User: One tyrosine on a strand of the target touches every binding loop of this nanobody. The target is a DUF4625 domain-containing protein from Carboxylicivirga sediminis.

Target sequence: MTNPLYPGASAPFTIKAKRLEDGSITAVTNMKSIEAICIHKHTGTEIKKFFYDPTGETKEGYVNFHVPVDKMSITATMSEAETDALEEGTYDMMVVLRYYDARFEGGVRTAKYKALWFTIKKK

Starting nanobody: QVQLQESGGGLVQAGGSLRLSCAASGTILSDNLTGWYRQAPGKERELVASIDPFGDTEYADSVKGRFTISRDNAKNTVYLQMNSLKPEDTAVYYCAVDVPEGPGRFETEEYWGQGTQVTVSS

How should I read the comparisons?

Advisor: The structures and the effect of each substitution come from prediction, not measurement. Each variant is compared with the working design, the best so far. Numbering is sequential along each chain, so that target tyrosine is Tyr113.

User: Could changing the binder's threonine 108 to glutamate, in CDR3, cost it some predicted grip?

Advisor: Yes, the predicted grip loosens sharply. Threonine rests against the target's Tyr113, and its backbone hydrogen-bonds to Lys18. With glutamate, no reliable pose emerges, so perhaps a longer, charged side chain fits poorly beside the ring.

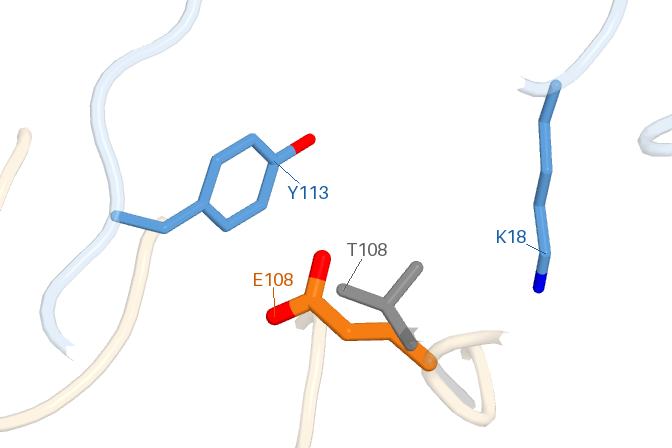
Threonine 108 to glutamate, overlaid on the earlier pose, with the old side chain gray, the new one orange and target Lys18 and Tyr113 blue. Dashes in these pictures mark polar contacts in a single prediction; some don't hold up in repeat predictions, and the text doesn't count them.

User: Would one anticipate weaker predicted binding from phenylalanine 106 to leucine, also in CDR3?

Advisor: No, better binding is expected, and this becomes the working design. Leucine keeps the packing against the target's Phe13, Ile15, Val95 and Tyr113, and the backbone hydrogen bonds to Thr14 and Lys16. It gives up Leu97, and the binder's Glu58 loses a hydrogen bond. The contacts leave the gain unexplained, though leucine may fit this hydrophobic patch more comfortably.

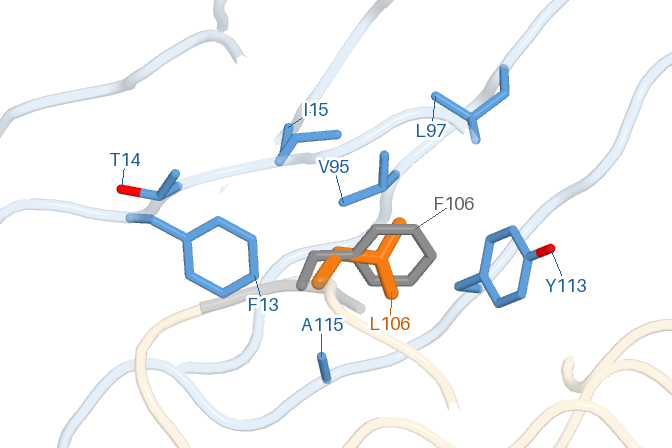
Phenylalanine 106 to leucine among target Phe13, Ile15, Val95, Leu97 and Tyr113.

User: Is aspartate 52 to tyrosine, in CDR2, computed to make it bind less well?

Advisor: Yes, far less well in the prediction. Aspartate packs against the target's Lys112 and forms a salt bridge with it. Tyrosine is bulky and neutral, and the variant has no dependable placement. Either lost charge or added size could be responsible.

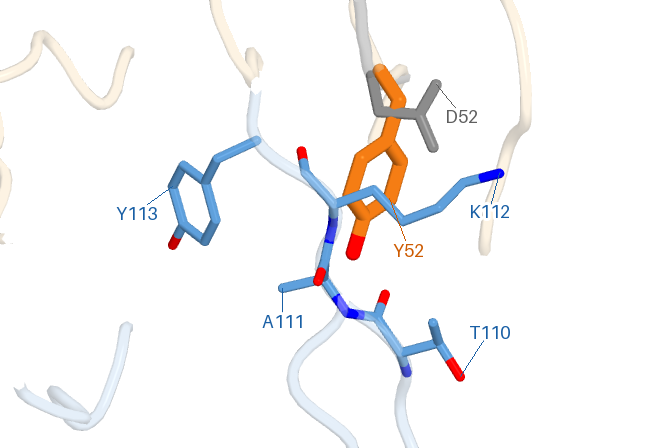
Aspartate 52 to tyrosine, overlaid on the earlier pose near target Ala111, Lys112 and Tyr113.

User: Is phenylalanine 54 to asparagine, in the same loop, predicted to strengthen or weaken binding?

Advisor: It is predicted to weaken it. The ring lies against the target's Met94 and Lys112, whereas asparagine touches only Met94 and the binder sits differently. A small polar group probably cannot replace that broad nonpolar surface.

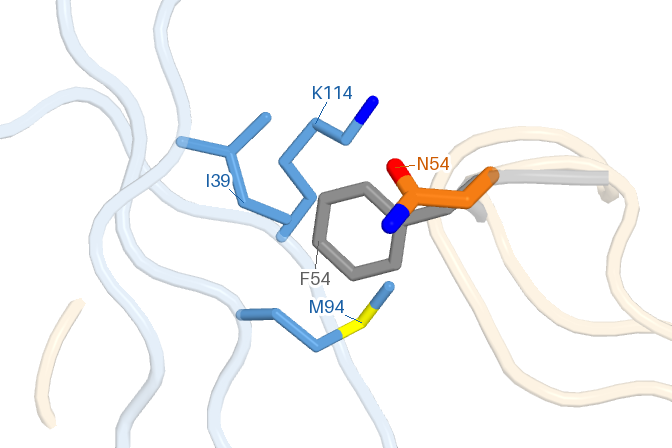
Phenylalanine 54 to asparagine, with the old binder overlaid on the new pose near target Ile39, Met94 and Lys114.

User: Could proline 53 to glutamate, next door, loosen the modelled grip?

Advisor: Yes, the modelled grip loosens greatly. Proline simply leans on the target's Lys114. Glutamate adds a salt bridge and a hydrogen bond to that residue, and the binder's Glu58 gains contacts, although its Thr108 loses a hydrogen bond to Lys18. Proline's rigidity may shape CDR2 in a way these additions cannot repay.

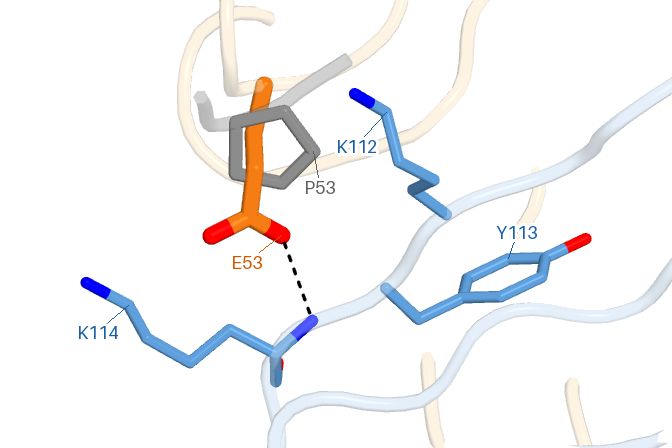
Proline 53 to glutamate beside target Lys112, Tyr113 and Lys114.

User: Would one anticipate poorer predicted binding with aspartate 52 to lysine?

Advisor: Yes, much weaker binding is predicted. The salt bridge to the target's Lys112 becomes impossible, and no trustworthy pose appears. As with tyrosine, a larger residue replaces the acid, and here charge repulsion may add to the trouble.

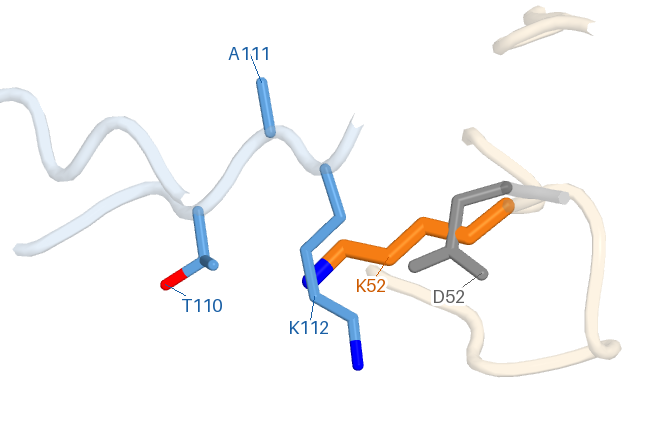
Aspartate 52 to lysine, overlaid on the earlier pose near target Thr110, Ala111 and Lys112.

User: Is the variant with glutamate 110 to threonine, in CDR3, expected to bind less well?

Advisor: No, it is computed to bind better, so the working design now carries it alongside Leu106. Glutamate only grazes the target's Lys18, Leu20 and Gly23. Threonine hydrogen-bonds to Lys18, and the binder's Asp98 now reaches Leu20. The shorter side chain seems to let this region settle closer.

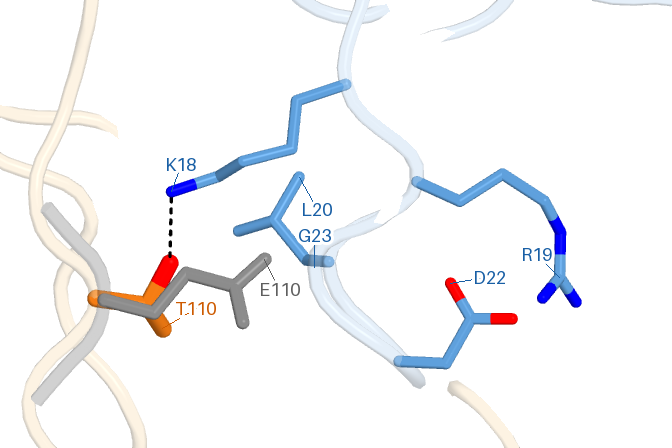
Glutamate 110 to threonine near target Lys18, Leu20 and Gly23.

User: Should proline 53 to methionine strengthen or weaken predicted binding?

Advisor: The prediction is that it weakens it. Methionine extends proline's contact with the target's Lys114 to Lys112 and Tyr113, and the binder's Glu58 gains contacts. However, the binder's Asp56 stops packing against Lys112, and its Asp98 loses both Leu20 and a salt bridge to Lys18. Both replacements suggest that proline helps position the wider interface.

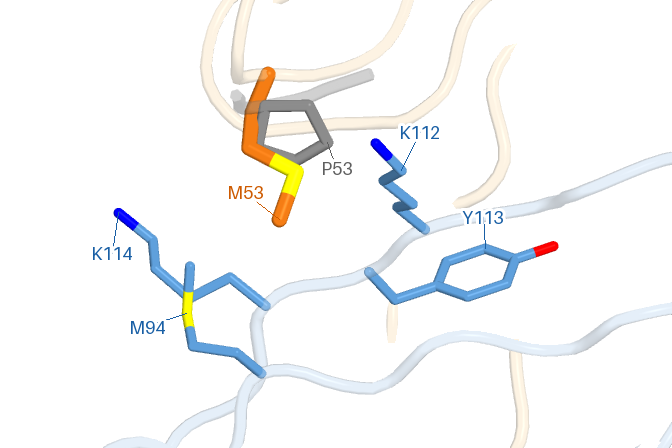
Proline 53 to methionine beside target Met94, Lys112, Tyr113 and Lys114.

User: Could glycine 104 to arginine, in CDR3, cost some computed grip?

Advisor: Yes, a great deal of predicted grip is lost. Glycine makes backbone hydrogen bonds with the target's Thr14 and Leu116, while the arginine variant finds no convincing pose. Such a close backbone approach probably leaves little room for a side chain.

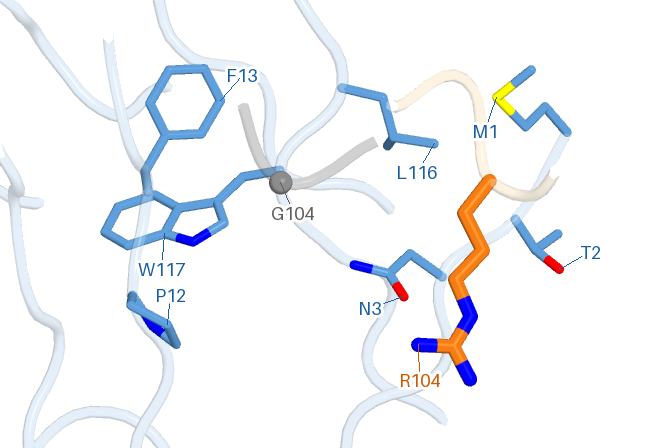
Glycine 104 to arginine, overlaid on the earlier pose near target Pro12, Phe13, Leu116 and Trp117.

User: Would one anticipate weaker modelled binding from glycine 104 to valine?

Advisor: Yes, weaker binding is predicted, though less drastically than with arginine. Valine preserves the backbone bonds and touches the target's Trp117. The binder's Glu58 gains contacts, while its Asp98 leaves Leu20. The contacts give no clear cause, but the loop may need glycine's small size or backbone freedom.

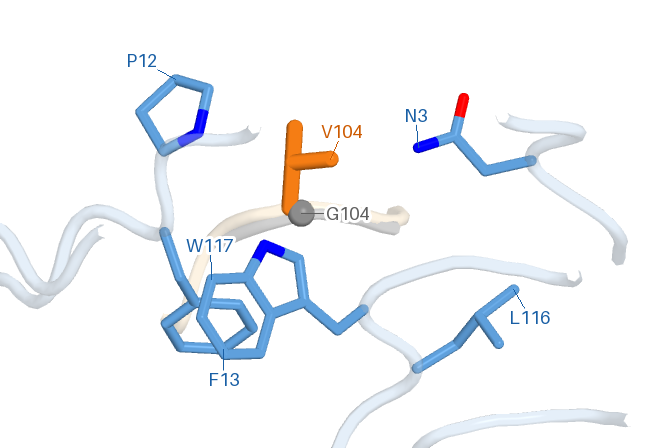
Glycine 104 to valine near target Phe13, Leu116 and Trp117.

User: Is tyrosine 59 to valine, in CDR2, expected to make it bind less well?

Advisor: No, about as well in the model, and the working design keeps tyrosine. Either residue merely brushes the target's Phe104, so this side chain likely contributes little. The binder's Glu58 regains a hydrogen bond to the backbone of the target's Thr110, without evident benefit.

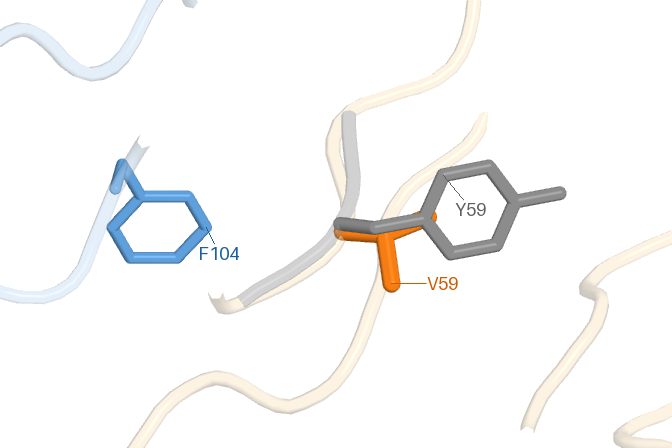
Tyrosine 59 to valine beside target Phe104.

User: Is glutamate 107 to tryptophan, in CDR3, predicted to strengthen or weaken binding?

Advisor: It is predicted to weaken it greatly. Glutamate forms a salt bridge with the target's Lys16, which tryptophan trades for packing across Lys16, Lys18 and Ile25. The binder's Asp31 gains a salt bridge to Lys114, but its Asp98 loses Lys18 and Leu20, and its Pro100 leaves Ala115. The large ring seems to unsettle CDR3 while removing a useful charge.

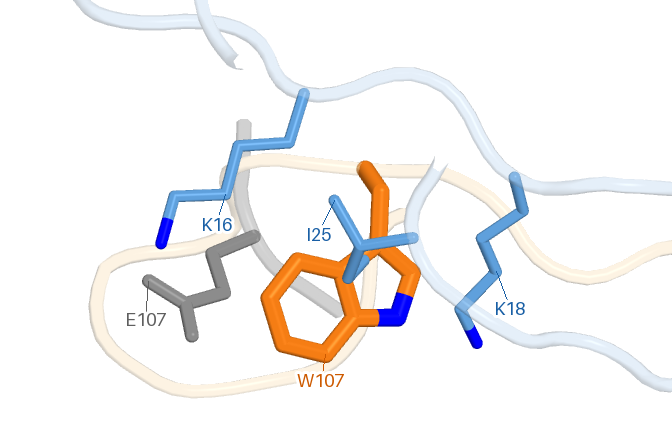
Glutamate 107 to tryptophan near target Lys16, Lys18 and Ile25.

User: Could glycine 102 to serine, in the same loop, cost any predicted grip?

Advisor: No, the computed grip stays about as before, and the substitution is not carried forward. Neither residue has a consistent contact with the target, which may explain the tolerance. The binder's Arg105 newly touches the target's Thr14, to little effect.

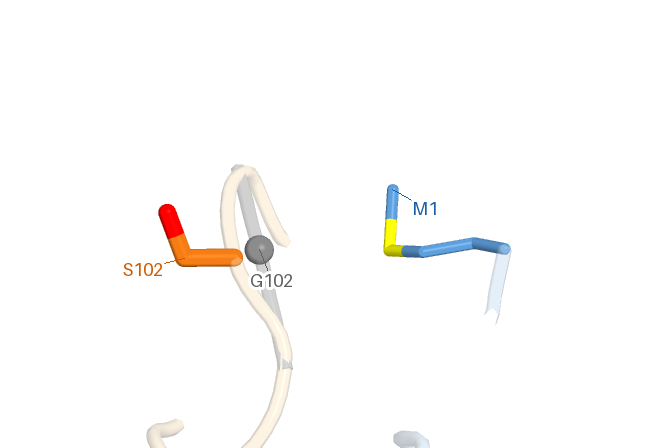
Glycine 102 to serine near target Met1.

User: Would one anticipate poorer computed binding from aspartate 98 to glycine, early in CDR3?

Advisor: Yes, far weaker binding is predicted. Aspartate forms a salt bridge with the target's Lys18, hydrogen-bonds to Tyr113 and packs against Leu20 and Tyr113. Glycine scarcely reaches Tyr113, and the binder's Thr108 and Thr110 also lose hydrogen bonds to Lys18. The aspartate apparently organizes a polar network around that lysine.

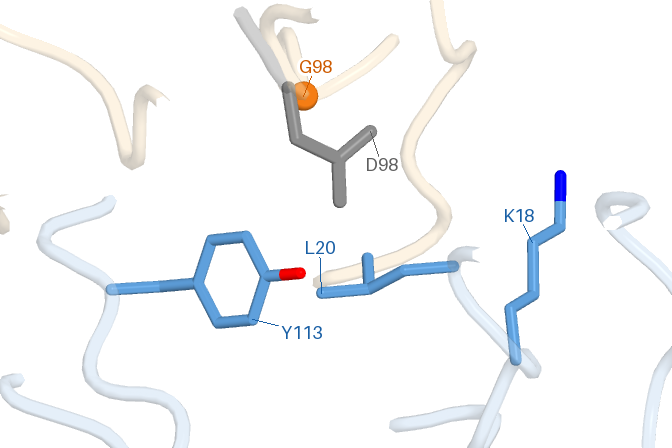
Aspartate 98 to glycine near target Lys18, Leu20 and Tyr113.

User: Is aspartate 52 to arginine, back in CDR2, computed to make it bind less well?

Advisor: Yes, much less well according to the prediction. Arginine cannot replace the salt bridge to the target's Lys112, and the pose is again unresolved. Tyrosine, lysine and arginine all add size and remove the negative charge, so the two effects cannot be separated.

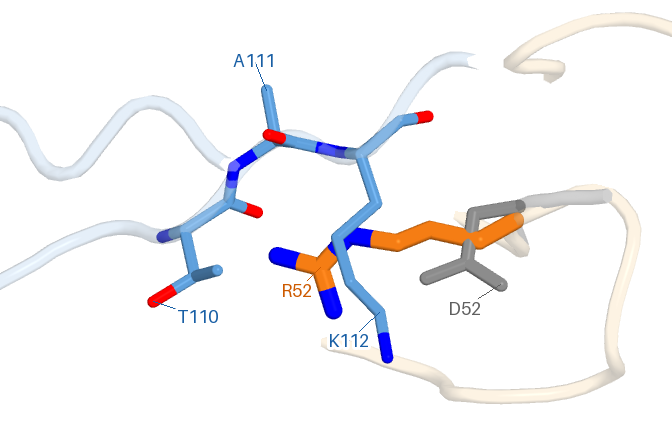
Aspartate 52 to arginine, overlaid on the earlier pose near target Thr110, Ala111 and Lys112.

User: Which design comes out best overall?

Advisor: The one combining phenylalanine 106 to leucine with glutamate 110 to threonine. It is predicted to bind far better than the start, with a confidently modelled interface.

Final nanobody: QVQLQESGGGLVQAGGSLRLSCAASGTILSDNLTGWYRQAPGKERELVASIDPFGDTEYADSVKGRFTISRDNAKNTVYLQMNSLKPEDTAVYYCAVDVPEGPGRLETETYWGQGTQVTVSS

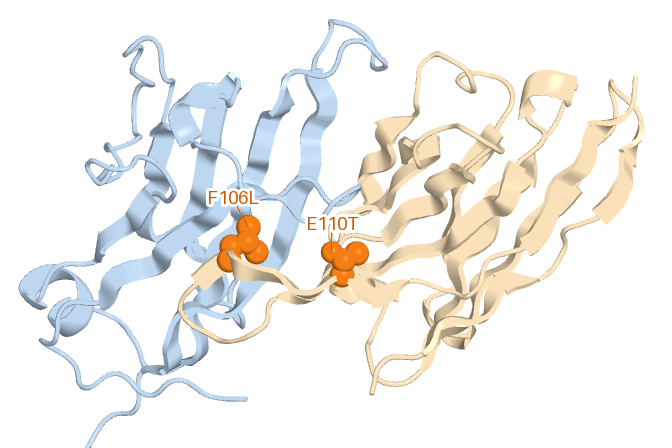
The whole final complex, with the target pale blue, the binder pale orange and the substituted side chains as orange spheres.

User: What does this target want from a binder?

Advisor: The predictions favor acids facing its lysines: the binder's Asp52 at Lys112, Asp98 at Lys18 and Tyr113, and Glu107 at Lys16. In CDR3, they favor Gly104 for close backbone pairing, Leu106 on the hydrophobic patch, and small polar threonines at 108 and 110 beside the target's Lys18. In CDR2, they favor rigid Pro53 and the nonpolar ring of Phe54. Binder positions 59 and 102 tolerate the substitutions tried, while the framework contacts around the target's Phe104 remain untested.

The predictions argue against removing those acids, putting bulk or positive charge at binder position 52, adding a side chain at 104, or placing glutamate at 108. Extra contacts alone are a poor guide, since several variants gain them and still lose predicted affinity.